Q: The target is small ribosomal subunit protein bS6 from Pseudomonadota: MNCYEHTFIAKQDLSESQNQKLIDKYENIINKNLGKVLKTEKWGLRNLAYKIKNNRKGFYFHIKFEGVGKTVEELEGAENIDEILLRFLTVKVKKHDLDINYFEKKDDYKP
The starting binder is an antibody Fv: VH: QVQLVQSGAEVKKPGASVKVSCKAFGYTFTKYGIHWVRQAPGQGLEWVGWINPDDGETNYAQKFQGRVTMTRDTSISTAYMELSRLRSDDTAVYYCARERNKSFILAIWGQGTMVTVSS VL: DIQMTQSPSSVSASVGDRVTIACRASESFIFALNWYQQRPGKAPQLLIYATSQLHSGVPSRFSGSGSGTDFTLTINSLQPEDFATYYCQQDFDGLWTFGGGTKLEIK

In silico complex, binder last:
């Protein structure tokens, strides 16, 4: 089992229920594919470094989980074809820090 | 099998324009963003901009805003970068590169196009 | 905008040596870093993505690590083909930022 931290960004115009459905979808994929979700964080609506599919902002989500390479392959495979997602990234870490949340707020703005 | 093939070297005078092409092979051209990155002789890598081949949306580095135009022709799977009002410090190798997936990871690079601007 | 500072700007080493190259972000936090290798006269090639993931076909003597603002590329037991310039690049927030490069030369 490896420690992974996964961040994904969804379109700016999603409702709160649509955001929750995305979380549920990807947590389920992790749990079904030899993984274990430890913590999921909503980082809120944030500015993008550049416009993607006509979105200047996006909803950021962060999932800390344990799993194997297959877990990541299945997760990213599903995200790659999901039209609601703008970007995603998985980072392998030595261990999780579950006491820290870099962006606990619901939204973020950049001047 | 998957590759990006760029047009040949160009020599230009100050004040002219150059248009570099990048033809994609071995994948569905409209599914992945194309980035342009340049490298002046003996210097590092500098991002120029990006185009979404599906809808033609572009984003340019601030330094190039107003001088660069990125376009594409989906019928021949080709992206273009045009740089106008050339000056000597635009002399560089210009690379096109394709994203790996929906993350900004430049996994496939073209061979580069040398653009020389001299009087 | 996030500035990426690589150190050293150049390093001389021998075949078989272990080399570590550093990349530091100007902001207090970035998520991940990519590393590219550029051999003389060639286009850059993806080496490591997402801080620590080896791109397909990259030998296991390469490794990446780091978090926050500090990231490293390590090459164990250098080979002749490893003498090249290495670039780090911010992947997620401010994606257009490359480090200045580290040239690895034969001693």
């Amino acid at each position: 089992m490896n420690c992974y931290e996964h961040t994904f960004i969804a379109k700016q115009d999603l409702s709160e229920s649509q955001n929750q459905k995305l979380i549920d979808k990807y947590e389920n994929i992790i749990n079904k594919n030899l993984g274990k979700v430890l913590k999921t964080e909503k980082w809120g609506l944030r500015n993008l470094a550049y416009k993607i599919k006509n979105n200047r902002k996006g909803f950021y989500f962060h999932i800390k989980f344990e799993g194997v390479g297959k877990t990541v392959e299945e997760l990213e495979g599903a995200e790659n074809i999901d039209e609601i997602l703008l970007r995603f990234l998985t980072v392998k870490v030595k261990k999780h820090d579950l006491d820290i949340n870099y962006f606990e707020k619901k939204d973020d703005y950049k001047p | 099998q998957v590759q990006l093939v760029q047009s040949g070297a160009e020599v230009k005078k100050p004040g002219a324009s150059v248009k570099v092409s990048c033809k994609a092979f071995g994948y569905t051209f409209t599914k992945y963003g194309i980035h342009w990155v340049r490298q002046a002789p003996g210097q590092g890598l500098e991002w120029v901009g990006w185009i979404n081949p599906d809808d033609g949306e572009t984003n340019y580095a601030q330094k190039f805003q107003g001088r660069v135009t990125m376009t594409r022709d989906t019928s021949i799977s080709t992206a273009y970068m045009e740089l106008s009002r050339l000056r000597s410090d635009d002399t560089a190798v210009y690379y096109c590169a394709r994203e790996r997936n929906k993350s900004f990871i430049l996994a496939i690079w073209g061979q580069g196009t040398m653009v020389t601007v001299s009087s | 905008d996030i500035q990426m500072t690589q150190s050293p700007s150049s390093v001389s080493a021998s075949v078989g040596d272990r080399v570590t190259i550093a990349c530091r972000a100007s902001e207090s936090f970035i998520f991940a870093l990519n590393w590219y290798q550029q051999r003389p006269g060639k286009a850059p090639q993806l080496l490591i993505y997402a801080t620590s993931q080896l791109h397909s076909g990259v030998p296991s003597r390469f490794s990446g690590s780091g978090s926050g603002t500090d990231f490293t590329l390590t090459i164990n037991s250098l080979q002749p083909e490893d003498f090249a310039t290495y670039y780090c690049q911010q992947d997620f927030d401010g994606l257009w930022t490359f480090g200045g490069g580290t040239k690895l030369e034969i001693k």
How does it sit?

A: All structures and binding changes here are computed, not measured. Numbering is sequential along each chain; H: and L: mark the binder's heavy and light chains, and target residues have no prefix. CDR-H2 lies along the target loop from Tyr50 to Asn54. CDR-H3 reaches the strand carrying Arg87 and Phe88, while L:Phe31 meets Trp43 and L:Phe92 covers a patch around Ile9 and Leu89.

Q: I need a binder at least as good as the parent sequence, meaning the best so far. Does H:S103T with L:W96G clear that bar?

A: Yes, it is predicted to match it, so the parent stays. L:Gly96 gives up tryptophan's packing against Tyr50, while H:Thr103, like serine, only grazes the Arg87 strand.

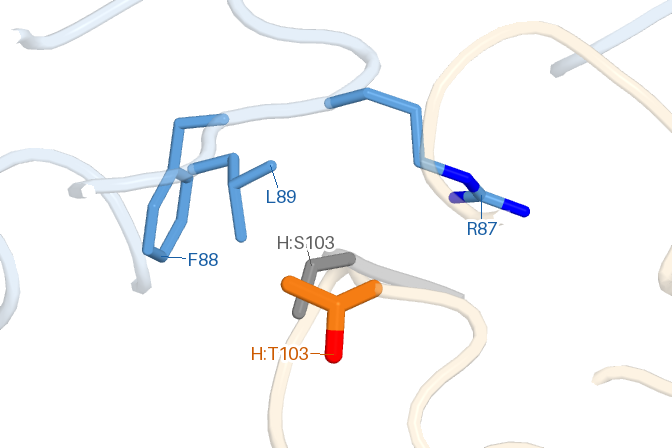
H:S103T is shown with the old side chain gray, the new one orange, and target Arg87, Phe88 and Leu89 blue. The close-ups each come from a single predicted structure, whose polar contacts are dashed; only those that persist from model to model count as bonds in the text.

Q: Would H:N52D with H:F104Q be a stronger or a weaker candidate?

A: Far stronger, by prediction, and both carry forward. H:Asn52 has no lasting contact, but aspartate forms a salt bridge with Lys53, and H:Asp54 joins in. H:Lys102 also ceases to crowd that lysine's like charge. H:Gln104 only brushes Tyr50, much as phenylalanine does. Charge pairing is a plausible cause, though neither substitution is tested alone.

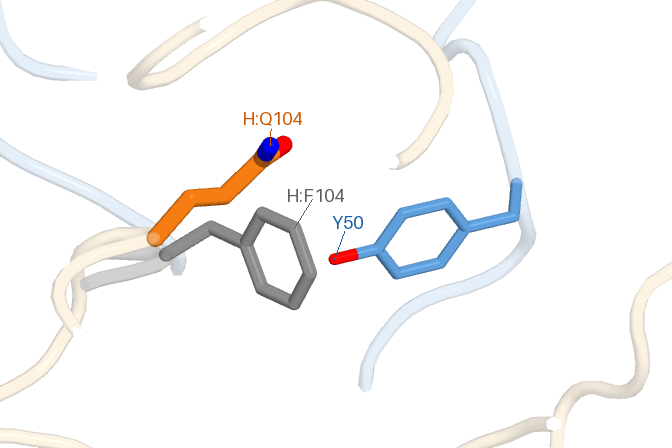
H:F104Q is shown beside target Tyr50.

Q: Does H:R100D with H:K102I help or hurt?

A: It hurts badly in the prediction, with no reliable placement on the target. In the parent's CDR-H3, H:Arg100 pairs with Glu76, and H:Lys102 hydrogen-bonds to the backbone of Glu79, Asp82 and Leu85. Aspartate would likely repel Glu76, and isoleucine's side chain cannot donate hydrogen bonds.

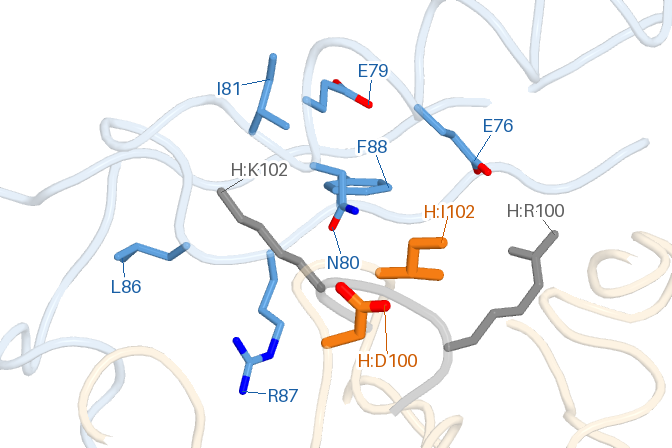
H:R100D and H:K102I appear with target Glu76, Glu79, Asn80 and Phe88.

Q: Is L:S52I at least as good as the parent sequence?

A: No, it is predicted to fall far short. This CDR-L2 serine skims Lys92, whereas isoleucine packs against it. However, the H:Arg100 salt bridge disappears, along with heavy-chain packing on Ile52 and H:Asn101's contact with Phe88. The added bulk may shift how the Fv sits.

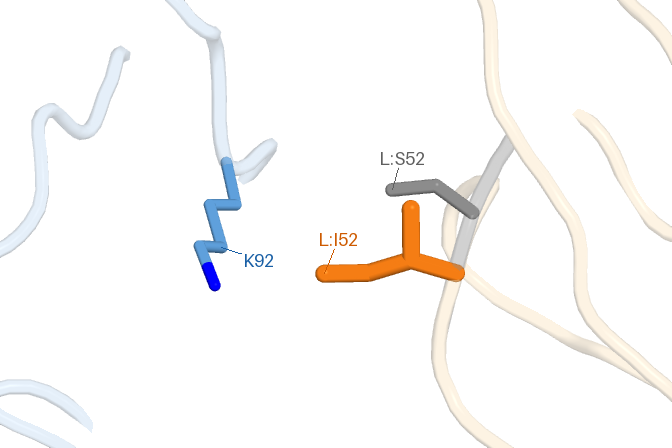
L:S52I is shown beside target Lys92.

Q: Is L:A32L with L:G94E a stronger or a weaker prospect?

A: Much weaker, the model suggests. The original small residues sit just within reach of the target, L:Ala32 by Leu89 and Val91, L:Gly94 by Ala49 and Tyr50. Larger ones may not fit, but the mutant has no dependable pose to confirm that.

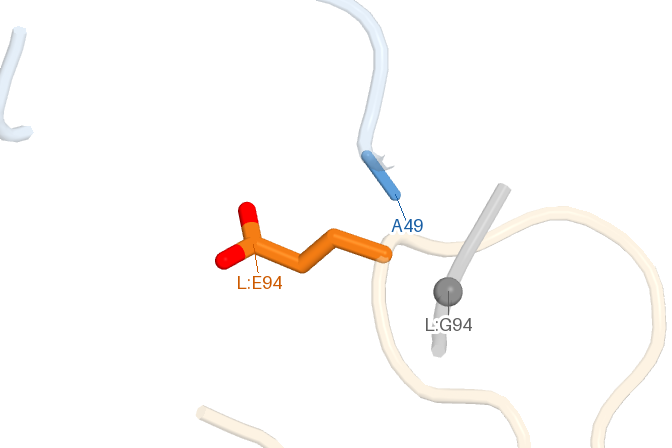
L:G94E is laid onto the parent's pose near target Ala49.

Q: Does L:W96I help or hurt?

A: It is predicted to help greatly, and joins the parent sequence. The CDR-L3 tryptophan packs against and hydrogen-bonds to Tyr50, while isoleucine makes no persistent contact, so the contacts don't explain the gain. Perhaps a medium hydrophobic side chain supports the loop better than tryptophan or glycine.

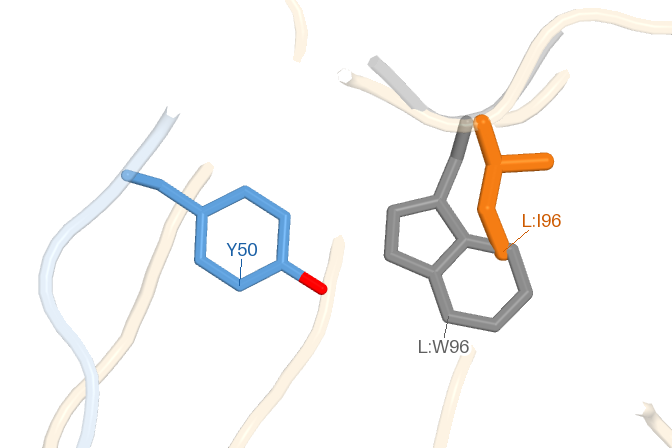
L:W96I is shown with target Tyr50.

Q: Does H:N59E with H:K102I measure up to the new parent?

A: No, its computed binding is far poorer. H:Glu59 still rests on Tyr50 but loses asparagine's bond to the Lys51 backbone. H:Ile102 retains the main-chain bond to Phe88 and packs nearby, yet loses lysine's side-chain hydrogen bonds. The Lys53 salt bridges vanish too. Packing seems a poor replacement for these polar contacts.

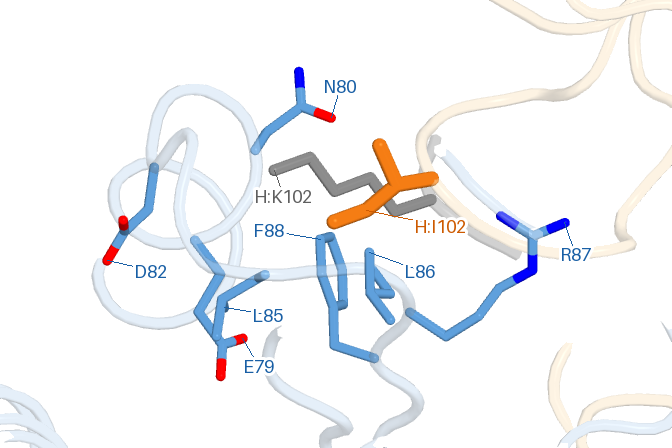
H:K102I appears among target Glu79, Asp82, Leu85 and Phe88.

Q: Would H:N59L with H:S103I bind more strongly or more weakly?

A: Far more weakly, by prediction, and no trustworthy pose emerges. Leucine cannot reproduce the H:Asn59 hydrogen bond, and isoleucine may crowd Arg87 and Phe88, which serine merely skirts. Either could be responsible.

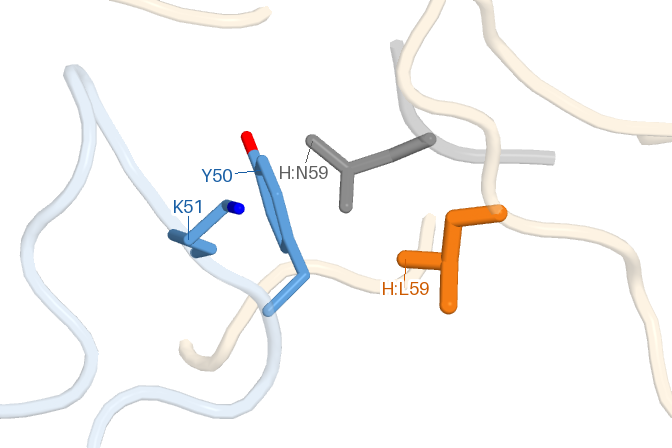
H:N59L is shown with target Tyr50 and Lys51.

Q: Does H:T58A with L:L33V help or hurt?

A: It helps in the model, and both substitutions are kept. Neither position holds a steady target contact before or after, and L:Ala32 loses its packing on Leu89. The contacts leave the improvement unexplained.

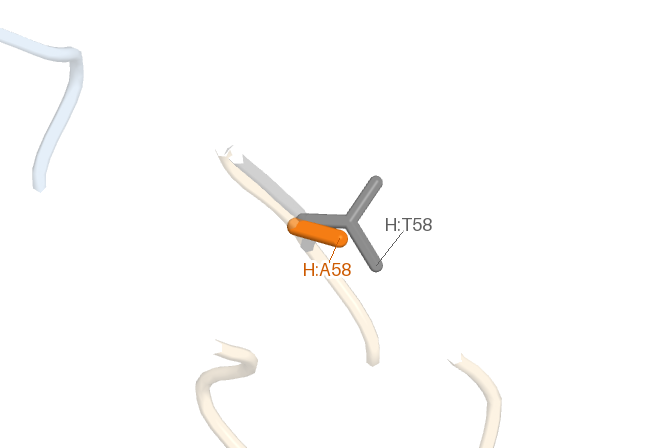
H:T58A is shown with no target residue close enough to draw.

Q: Does L:F29Y clear the bar?

A: Yes, it is expected to match the parent, though not replace it. Both rings in CDR-L1 lie against Tyr102. Tyrosine also reaches Lys106, with no evident benefit.

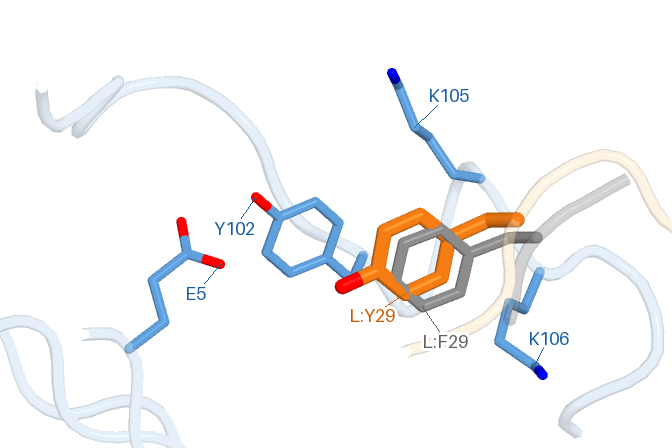
L:F29Y appears with target Glu5, Tyr102, Lys105 and Lys106.

Q: Would L:A32V with L:D93I be stronger or weaker?

A: Far weaker, as modelled. L:Val32 keeps alanine's glancing contacts. In CDR-L3, however, L:Ile93 loses aspartate's hydrogen bond and packing with Tyr60 and its salt bridge with Lys106. That loss is the likelier cause, though the pair doesn't isolate it.

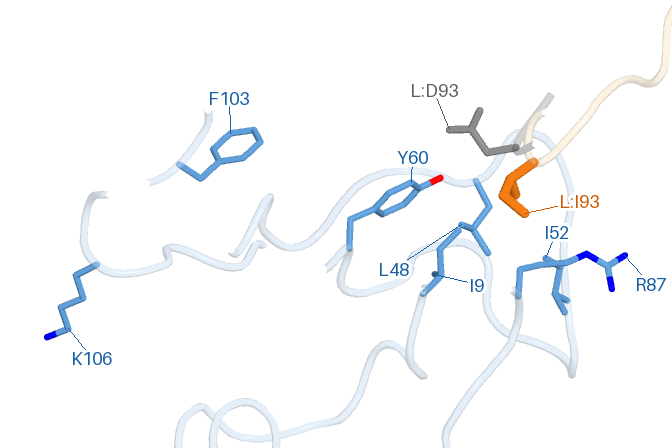
L:D93I is shown with target residues including Tyr60 and Lys106.

Q: Does H:D52A with L:F31G help or hurt?

A: It hurts predicted binding. Alanine drops the salt bridge from H:Asp52 to Lys53, and glycine removes a ring nestled against Thr7, Trp43, Phe103 and Lys106. Neighboring L:Ile30 picks up Trp43, Tyr60 and Phe103, which may cushion the loss.

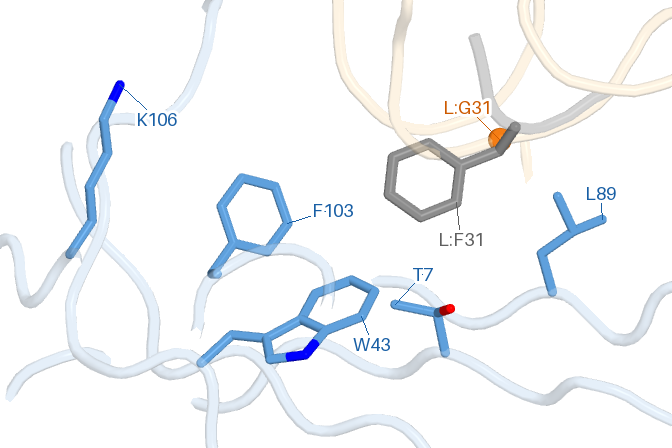
L:F31G appears with target Thr7, Trp43, Phe103 and Lys106.

Q: Can H:S103D with L:S52F equal the parent sequence?

A: No, the prediction puts it far below. L:Phe52 turns a faint contact into packing on Val91 and Lys92, adding bulk where isoleucine also fares poorly. H:Asp103 stays marginal and forms no salt bridge with Arg87, while the H:Lys102 backbone loses its bond to Asn80.

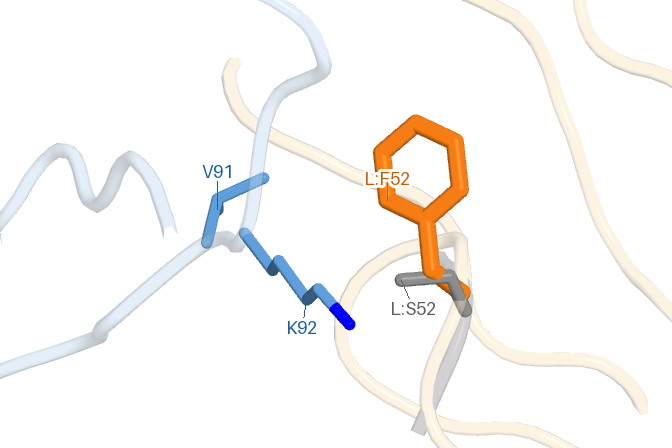
L:S52F is shown beside target Val91 and Lys92.

Q: Is H:N101Q a stronger or a weaker candidate?

A: Neither; it is modelled as equivalent, and the parent stays. The longer amide keeps the Phe88 contact and adds packing on Asn80, while H:Lys102 swaps one kind of Asn80 hydrogen bond for another.

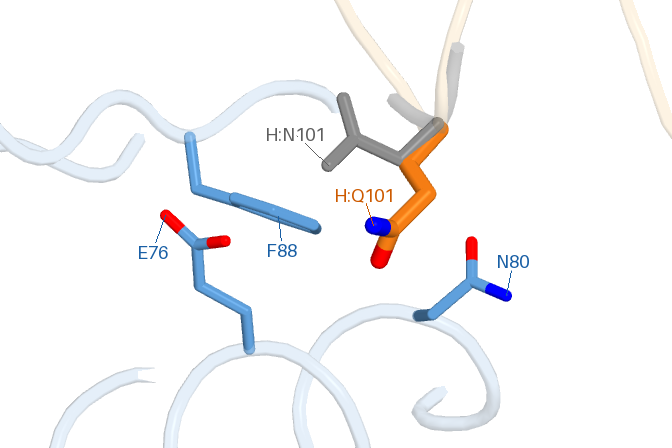
H:N101Q appears with target Glu76, Asn80 and Phe88.

Q: Does H:S103W help or hurt?

A: It is predicted to hurt severely. Tryptophan presses on Arg87, Phe88 and Leu89, where serine hardly engages. But H:Arg100 loses Glu76, the H:Lys102 backbone loses its Asn80 bond, and L:Phe92 leaves Ile9. The large ring probably wedges other contacts apart.

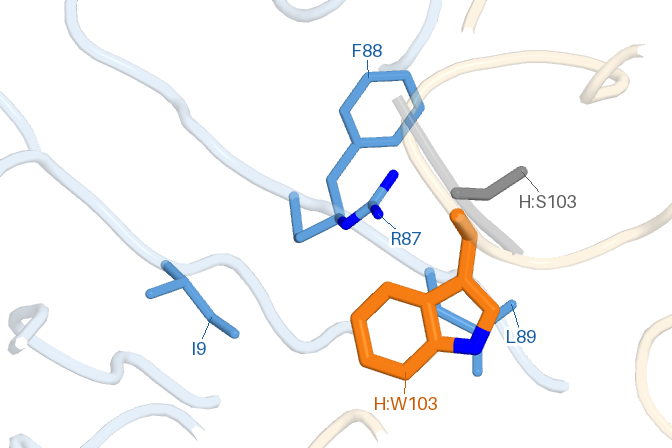
H:S103W is shown with target Ile9, Arg87, Phe88 and Leu89.

Q: Does H:S103Q with L:F31Y meet the parent's standard?

A: No, it falls short in the model. H:Gln103 gains packing on Phe88, while H:Asn101 leaves that ring and bonds to Asn80, and the Glu76 salt bridge breaks. L:Tyr31 loses phenylalanine's contacts around Trp43, perhaps because its hydroxyl fits poorly there.

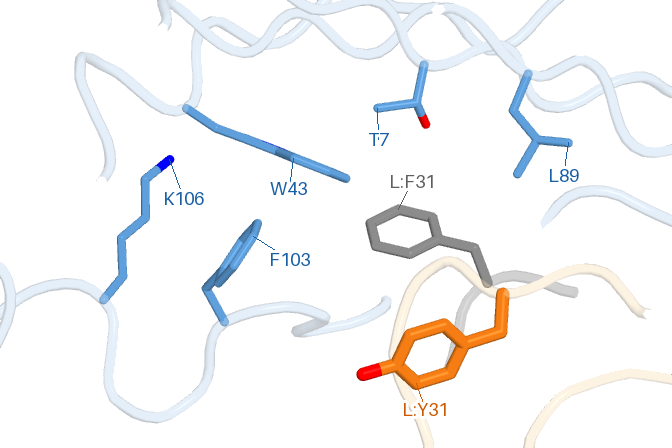
L:F31Y appears with target Thr7, Trp43, Phe103 and Lys106.

Q: Which design ranks best overall?

A: The one carrying H:N52D, H:T58A, H:F104Q, L:L33V and L:W96I, predicted to bind far better than the start: VH: QVQLVQSGAEVKKPGASVKVSCKAFGYTFTKYGIHWVRQAPGQGLEWVGWIDPDDGEANYAQKFQGRVTMTRDTSISTAYMELSRLRSDDTAVYYCARERNKSQILAIWGQGTMVTVSS VL: DIQMTQSPSSVSASVGDRVTIACRASESFIFAVNWYQQRPGKAPQLLIYATSQLHSGVPSRFSGSGSGTDFTLTINSLQPEDFATYYCQQDFDGLITFGGGTKLEIK

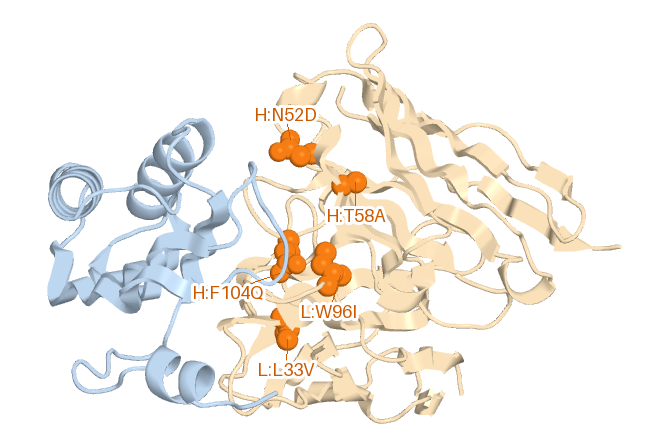
The final complex shows the target pale blue and the binder pale orange, with side chains that differ from the start as orange spheres.

Q: What does this target want from a binder?

A: The predictions favor matched charges: H:Asp52 and H:Asp54 for Lys53, H:Glu57 for Lys51, H:Glu99 for Arg87, L:Asp93 for Lys106, and H:Arg100 for Glu76. They also favor H:Asn59 and H:Lys102 hydrogen-bonding to the target backbone, with L:Phe31 and L:Phe92 covering the hydrophobic strand surface. Much of this rests on contacts or paired substitutions. Single substitutions show that isoleucine beats tryptophan at L:96, and that L:Tyr29 and H:Gln101 are tolerated.

The predictions disfavor bulk at L:52 and H:103, and possibly at L:32 and L:94. Extra packing at the first two comes with lost polar contacts elsewhere, so small side chains look safest there.